# Mutating a nanobody against a DUF4280 protein

The target is a DUF4280 domain-containing protein from Eubacteriales, possibly just one domain of it.

Target sequence: MEKNIRDGAIIYCTLGTCKSKLIIPKEKNARINGEGQAVISDNVVGVNITNFCSCTRSSPPIPCTPLIILKWQLADKKHKIEGELAILDKCILPCLNGGIIKIEKSGQIKE

Starting nanobody: DVQLVESGGGLVQPGGSLRLSCAASESIFKKNIMAWYRQGPGEQRELVAVIANNGDDVYADSVKGRFTISRDNAKNMVYLLMSNLRPEDTAVYYCNRAGLGPWGQGTQVTVSS

Predicted structure:
């Protein structure tokens, strides 16, 4: 069964040179073990997503500046939190600079 | 102006196979993530598969194990090999760079006994 994703999940970009954390502001409701759950609209650079150090789209790599327009993709229609689809470990977020943002760890403790 | 052309759709029996093709202009295709989407009757357009420039691919659960996305970077072509087709795969299929416009006309796939 796919895992729900929460604050502190480890994410990476297929063109990125480092991993990052998914940030869910504490005012979000719906929690897993006291941590906020992620939904598909948690796709905002500077709020939910910072960067992945450098981007290997270029040679040599340039600073990662994620360009994100789409919500998280491949969510299960049956998993909602307050009417919005929850992010699962299978979900991806395309970056328009050519990388695919993926989830490595769900942020769930001992899961 | 024609920037994306999907082709290869048709009528097929359940369990059958089809191979969809997408010819894209270099400006749409080069170094971009390419994707196949589909839209069934009365439904929203949904992502089927994506493929990055280096060949990394990701699939929707509903098609995983049955569909294969591929790309030919020399010809600016994207393909979707569909196997073991089911009636619920009936849709217009669209090729696009990660869900951004412009959208082509799509190619109809109908799976019916």
């Amino acid at each position: 069964m796919e895992k729900n994703i929460r604050d502190g999940a480890i994410i990476y970009c297929t063109l990125g040179t480092c991993k990052s954390k998914l940030i869910i502001p504490k005012e979000k409701n719906a929690r897993i073990n006291g941590e906020g759950q992620a939904v598909i609209s948690d796709n905002v650079v500077g709020v939910n997503i910072t960067n992945f150090c450098s981007c290997t789209r270029s040679s040599p790599p340039i600073p990662c500046t994620p360009l994100i327009i789409l919500k998280w993709q491949l969510a299960d229609k049956k998993h909602k939190i307050e009417g919005e689809l929850a992010i699962l470990d299978k979900c991806i977020l395309p970056c328009l600079n050519g990388g695919i943002i993926k989830i490595e760890k769900s942020g769930q403790i001992k899961e | 102006d024609v920037q994306l052309v999907e082709s290869g759709g048709g009528l097929v029996q359940p369990g059958g196979s089809l191979r969809l093709s997408c010819a894209a202009s270099e400006s749409i295709f080069k170094k971009n993530i390419m994707a196949w989407y589909r839209q069934g009757p009365g439904e929203q357009r949904e992502l089927v598969a994506v493929i990055a420039n280096n060949g990394d691919d990701v699939y929707a659960d509903s098609v995983k194990g049955r569909f294969t996305i591929s790309r030919d970077n020399a010809k600016n072509m994207v393909y979707l090999l569909m196997s073991n087709l089911r009636p619920e795969d009936t849709a217009v299929y669209y090729c696009n760079r990660a869900g951004l416009g412009p959208w082509g006309q799509g190619t109809q796939v109908t799976v019916s006994s």

The site spans target strands bearing Pro94, Gly98, Gly99 and Ile100, and loops bearing Ile69, Gln73, Leu74, Lys90, Ile92 and Leu96. Numbering is sequential along each chain, rather than by an antibody scheme. All structures and binding changes here are computed, not measured.

Each mutant is built on and compared with the reference, the best design so far, which is initially the starting nanobody.

## Y59L/L100R

What do Y59L in CDR2 and L100R in CDR3 do together? They are expected to hurt. In the reference, binder Tyr59 grazes target Leu74, while binder Leu100 rests against target Ile69 and Leu96. The mutant cannot be placed reliably. Arginine's charge may suit that greasy patch poorly, though either mutation could be responsible.

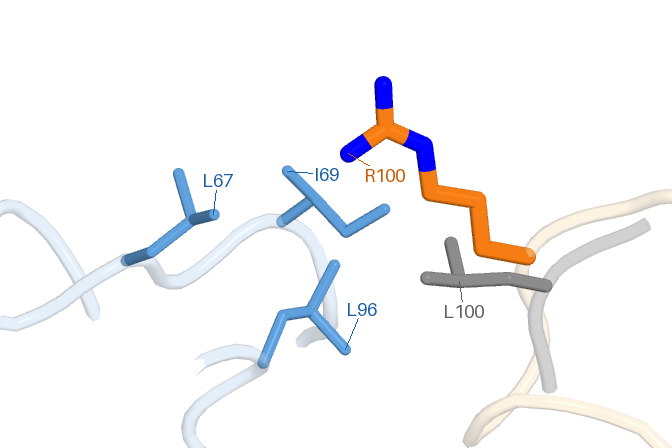
L100R beside target Leu67, Ile69 and Leu96, with the old side chain gray, the new one orange and target residues blue. The close-ups each come from a single predicted structure, whose polar contacts are dashed; the discussion ignores those that don't recur across predictions.

## I33T/V50F

How does I33T in CDR1 fare with V50F in CDR2? The pair is predicted to destabilize the complex. Binder Ile33 covers target Pro94, Gly98, Gly99 and Ile100; threonine keeps only the Gly98 packing but hydrogen-bonds to the backbone of Cys95, Gly98 and Gly99. Phenylalanine extends position 50's reach from target Ile92 to Gln73 and Pro94. Binder Lys31 also settles against target Arg57, and binder Asn53 forms a backbone hydrogen bond with Gly98. Perhaps these gains cannot repay the lost nonpolar cover.

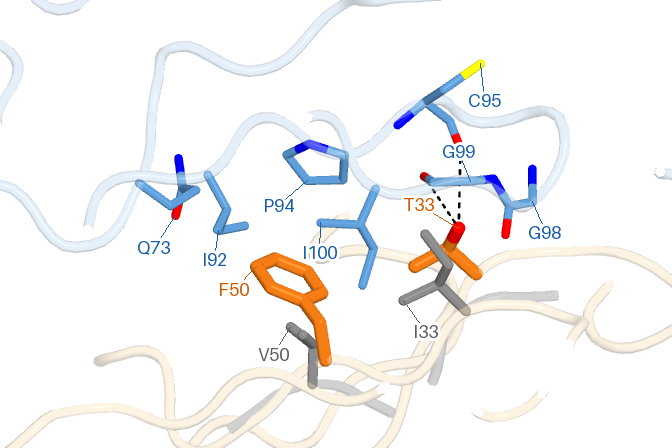
I33T/V50F with target Gln73, Ile92, Pro94, Cys95 and Gly98 to Ile100.

## K30Y/V50P

What about K30Y in CDR1 with V50P? This mutant is expected to hurt binding. Binder Lys30 only brushes target Arg57, whereas Val50 sits against target Ile92. No dependable pose emerges, possibly because proline, lacking a backbone NH, disturbs the binder's strand.

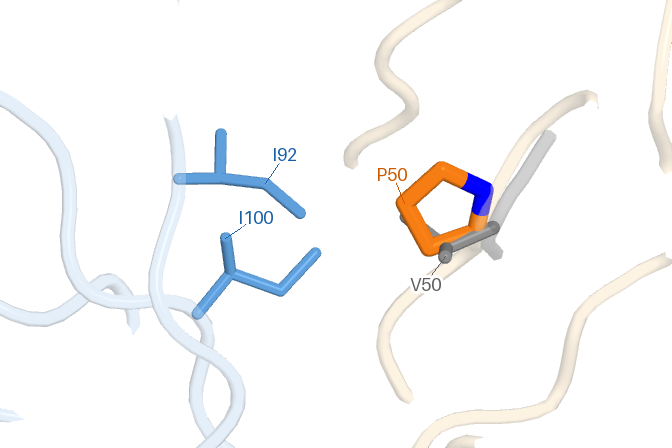
V50P near target Ile92 and Ile100.

## I33P/L100I

Suppose the mutations are I33P/L100I? The prediction is a less stable complex, of uncertain geometry. Both residues stay nonpolar, so shape may matter: proline constrains the backbone facing target Pro94, and isoleucine branches earlier than the leucine that meets target Ile69 and Leu96.

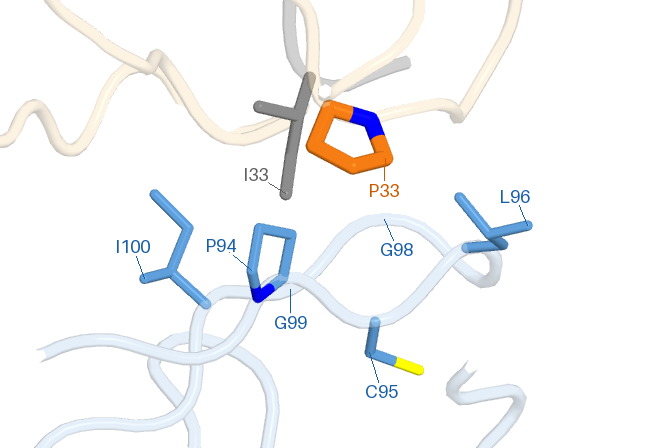
I33P with target Pro94, Cys95, Leu96 and Gly98 to Ile100.

## K31Q/A52F

What follows from K31Q in CDR1 and A52F in CDR2? They are predicted to destabilize the complex severely. Binder Lys31 skims target Arg57 and Gly98, and little Ala52 lies against target Ile100. A phenyl ring may not fit there, although the mutant yields no trustworthy pose to check.

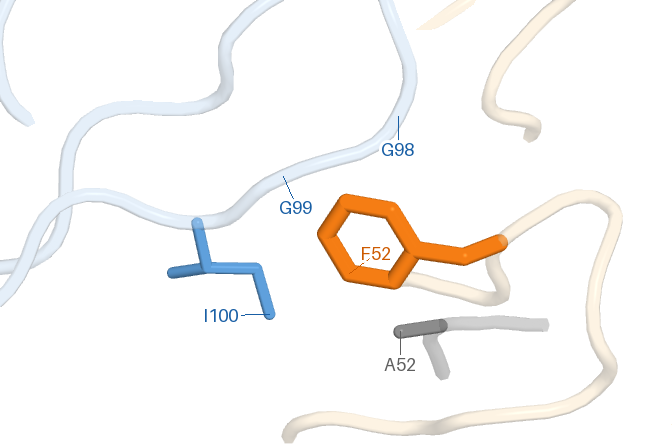
A52F beside target Gly98, Gly99 and Ile100.

## I33V/A52L

And if I33V shortens one side chain while A52L lengthens another? The combination is expected to hurt badly, leaving the binding mode unresolved. Binder Ile33 and Ala52 both touch target Ile100 in the reference, so bulk apparently cannot simply be moved between them.

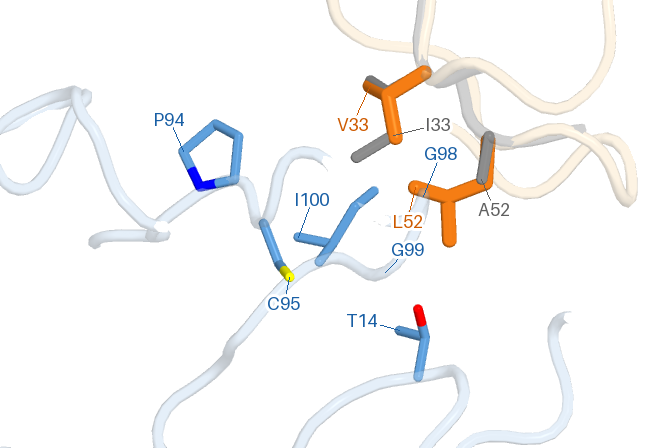
I33V/A52L laid onto the earlier design's pose, with target Thr14, Pro94, Cys95 and Gly98 to Ile100.

## Y59F

What does removing one hydroxyl, through Y59F, do? It is predicted to stabilize the complex, and this mutant becomes the reference. Either ring makes only glancing contact with target Leu74, so the contacts do not explain the gain.

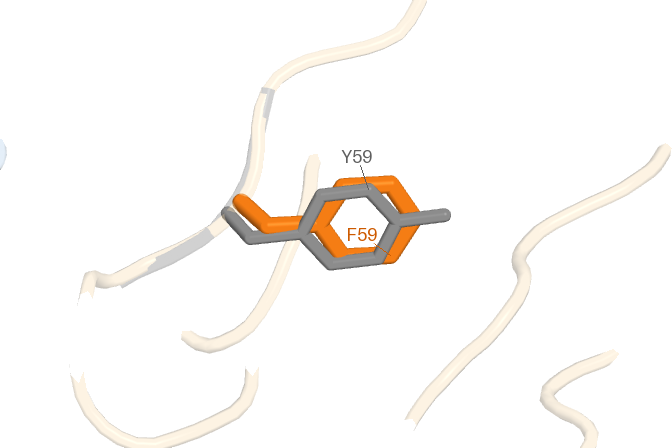
Y59F, with no target residue close enough to be drawn.

## D56S

How does D56S in CDR2 affect binding? A large destabilization is predicted. Binder Asp56 only just reaches target Thr14 and Ile100, yet with serine the nanobody finds no convincing placement. Such faint contacts leave the loss unexplained, but removing the charge is evidently not enough to help.

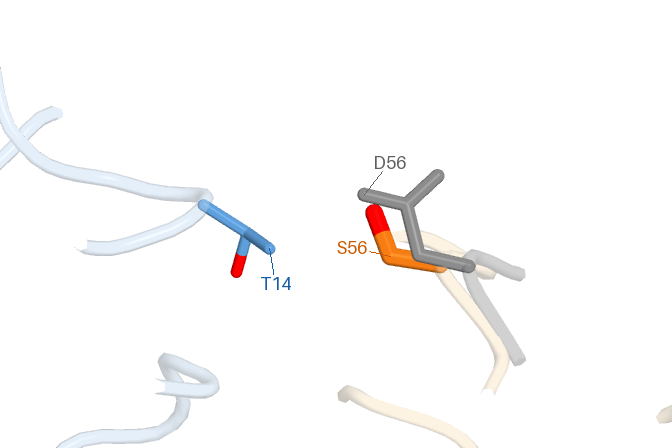
D56S near target Thr14.

## D56I/V58Y

What happens with two CDR2 mutations, D56I/V58Y? They are expected to hurt greatly. Binder Asp56 lies near target Thr14, and Val58 joins Val50 against target Ile92. Tyrosine might crowd that spot, but with two mutations and no reliable pose, this remains a guess.

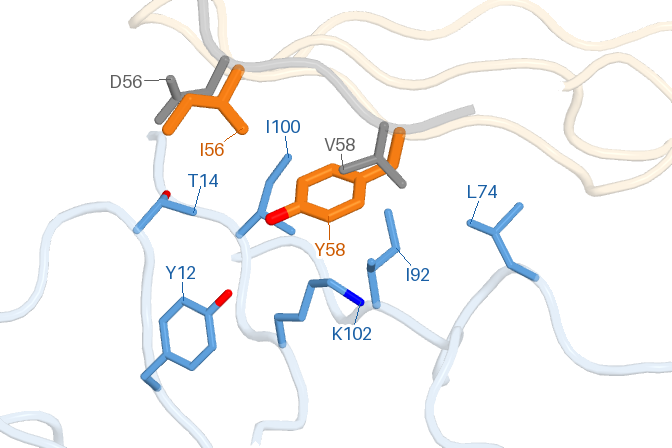
D56I/V58Y among target Tyr12, Thr14, Leu74, Ile92, Ile100 and Lys102.

## F59Y/A98M

What if F59Y restores the tyrosine while A98M alters CDR3? The pair is expected to help, and forms the new reference. Position 59 still just grazes target Leu74. Binder Ala98 touches only target Pro94, whereas the long, flexible, nonpolar methionine also reaches Leu70. Since phenylalanine is favored when position 59 changes alone, A98M probably supplies the gain.

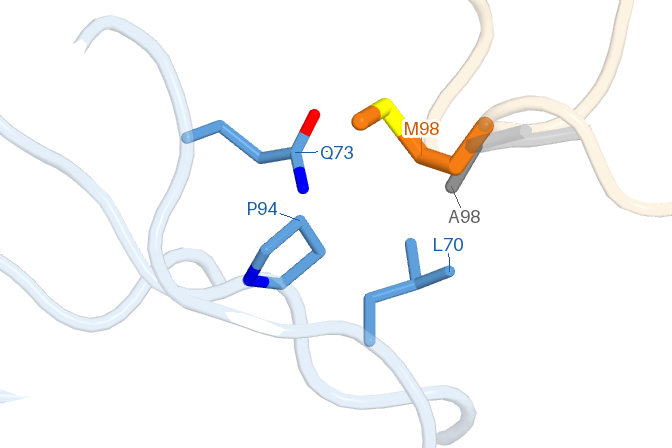
A98M with target Leu70, Gln73 and Pro94.

## N32Y/I33R

How do the CDR1 neighbors N32Y/I33R perform? The complex is predicted to be far less stable, with no clear pose. In the reference, binder Asn32 brushes target Leu96, and Ile33 covers target Pro94, Gly98 and Ile100. Burying arginine's charge on that surface is plausibly costly.

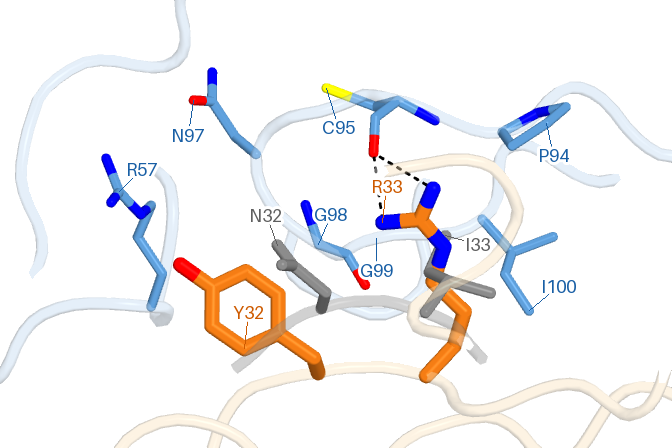
N32Y/I33R with target Arg57, Pro94, Cys95 and Asn97 to Ile100.

## I33H/L100Y

What do two rings, from I33H/L100Y, bring? They are expected to hurt substantially, and the mutant's position is uncertain. Histidine puts a polar ring where the binder faces target Pro94. Tyrosine replaces a leucine that now meets target Ile69, Leu70 and Leu96. Either could spoil the fit.

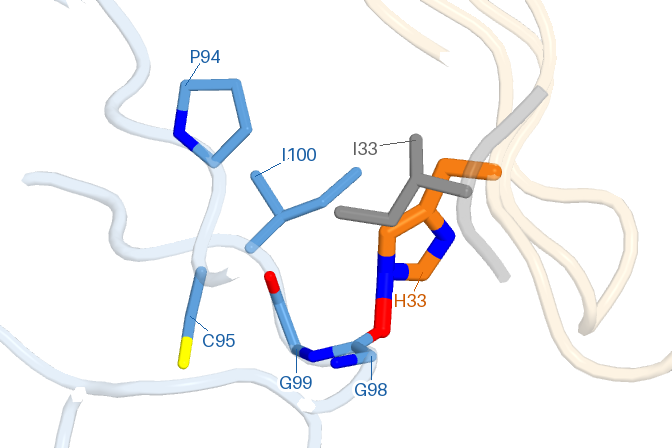
I33H beside target Pro94, Cys95 and Gly98 to Ile100.

## I33S/V50F

What comes of pairing V50F with I33S? A steep drop in stability is predicted, with no credible pose. Serine offers little to cover target Pro94 and Ile100, while phenylalanine adds bulk at target Ile92. Both V50F mutants also lose binder Ile33, so the ring's own effect is unknown.

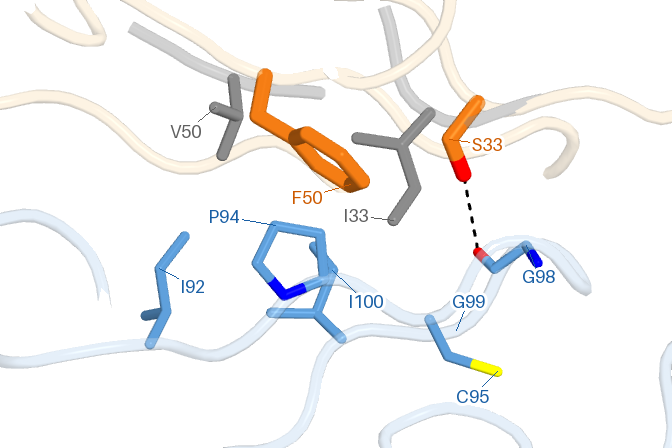
I33S/V50F with target Ile92, Pro94, Cys95 and Gly98 to Ile100.

## D56Y/Y59F

Where does D56Y/Y59F leave binding? Predicted stability is essentially unchanged, so the reference stays. Unlike aspartate, binder Tyr56 lies firmly against target Thr14, Ile100 and Lys102, while Phe59 remains marginal at target Leu74. However, binder Ala52 loses target Ile100, which may offset the new packing.

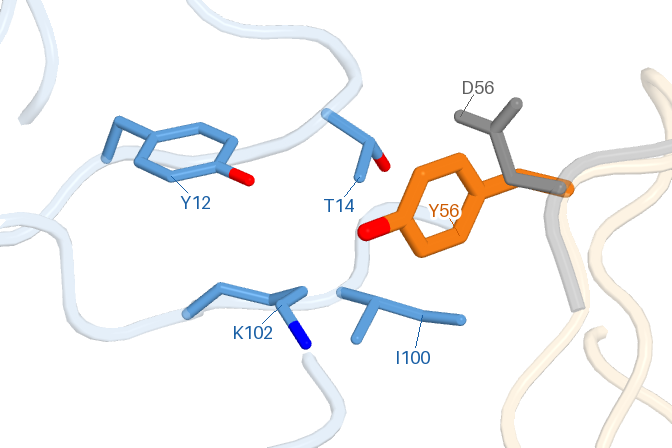
D56Y with target Tyr12, Thr14, Ile100 and Lys102.

## K31D/L100Y

What does the charge reversal K31D do alongside L100Y? Together they are expected to hurt. Binder position 31 trades a faint contact with target Arg57 for one with Asn97, still skimming Gly98 and forming no salt bridge. Binder Tyr100 keeps target Ile69 and Leu96 but loses Leu70, so the larger ring appears to buy no extra packing.

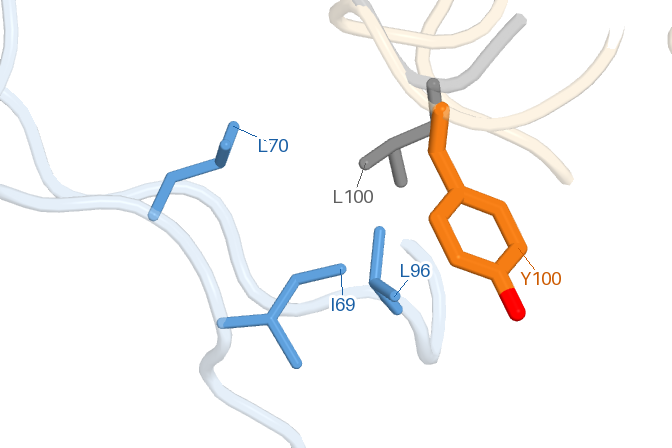
L100Y near target Ile69, Leu70 and Leu96.

## K31G/A52L

How about K31G with A52L? This pair is predicted to destabilize the complex sharply, and its arrangement is unclear. Glycine removes a binder side chain that hardly touches the target, while leucine adds bulk against target Ile100. Each mutant that enlarges Ala52 fares very poorly, suggesting tight space, though each carries a second mutation.

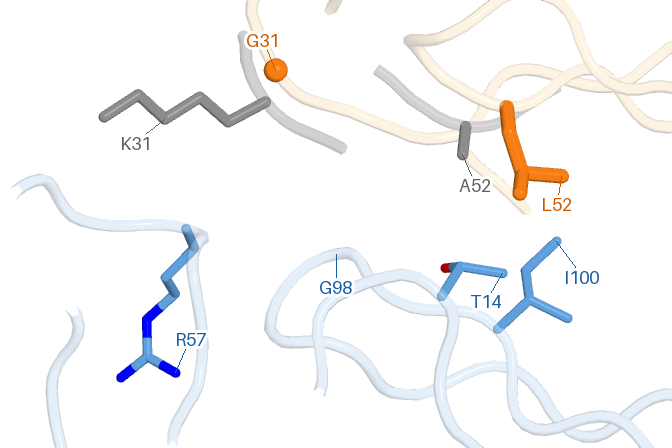
K31G/A52L with target Thr14, Arg57, Gly98 and Ile100.

## V50I

What difference does the extra carbon of V50I make? It is expected neither to help nor to hurt, and is not kept. Binder Ile50 retains target Ile92 and gains Ile100, but binder Ile33 loses that same contact. One side chain seems merely to take over from another.

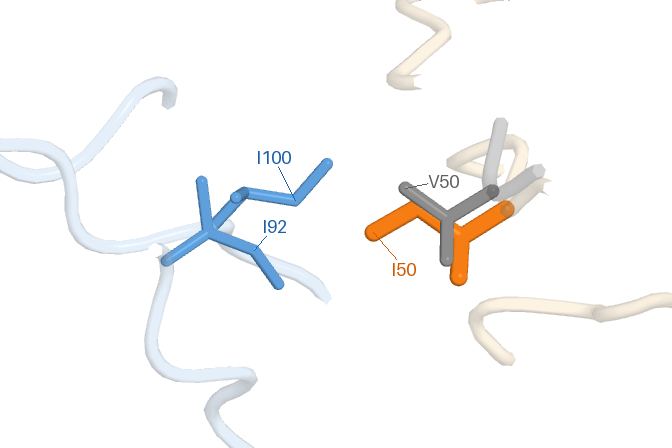
V50I beside target Ile92 and Ile100.

## D56V/L100G

What results from D56V/L100G? The pair is predicted to stabilize the complex and becomes the reference. Binder Val56 nestles against target Thr14, whose methyl group may suit valine better than aspartate. Gly100 gives up leucine's contacts with target Ile69, Leu70 and Leu96, while binder Met98 gains target Gln73. Glycine may let CDR3 settle differently, but neither mutation is tested alone.

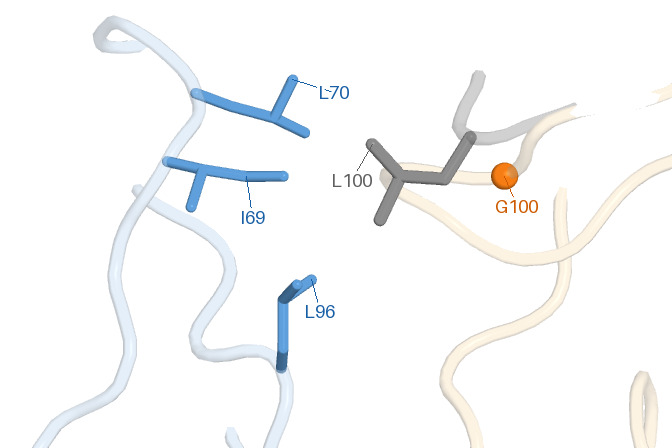
L100G near target Ile69, Leu70 and Leu96.

## The final design

The best design overall carries D56V/A98M/L100G. It is predicted to bind far better than the starting nanobody, with a confidently modelled interface.

Final sequence: DVQLVESGGGLVQPGGSLRLSCAASESIFKKNIMAWYRQGPGEQRELVAVIANNGVDVYADSVKGRFTISRDNAKNMVYLLMSNLRPEDTAVYYCNRMGGGPWGQGTQVTVSS

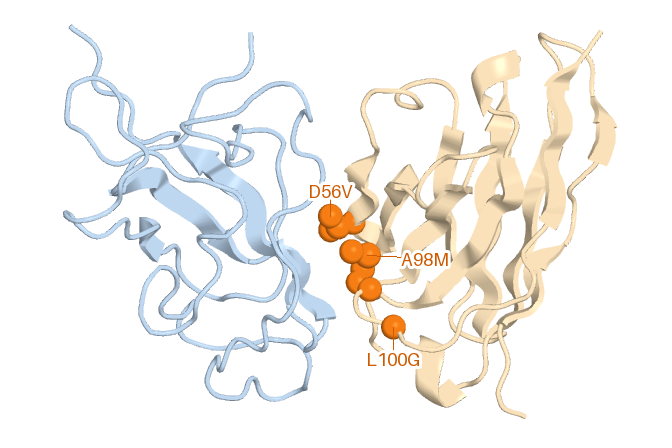
The whole final complex, target pale blue and binder pale orange, with side chains that differ from the start as orange spheres.

## What this target wants

The predictions favor closely fitted nonpolar side chains. On the binder, that means Ile33 over target Pro94, Gly98 and Ile100, a small Ala52 against target Ile100, and Val50 and Val58 on target Ile92, with isoleucine tolerated at 50. Binder Met98 adds reach, meeting target Leu70, Gln73 and Pro94. Valine at binder 56, against target Thr14, is favored together with glycine at binder 100, so packing from that position appears dispensable.

Two framework residues also contribute, though neither is varied: Leu47 rests on target Gln73 and Leu74, and Asp61 forms a salt bridge with target Lys90 despite the nearby like charge of target Glu2.

The predictions argue against serine at binder 56 and, less firmly because the mutations come in pairs, against replacing Ile33, enlarging Ala52 or Val58, or placing proline at 50 or arginine or tyrosine at 100. They also caution against adding contacts that merely displace a neighbor's.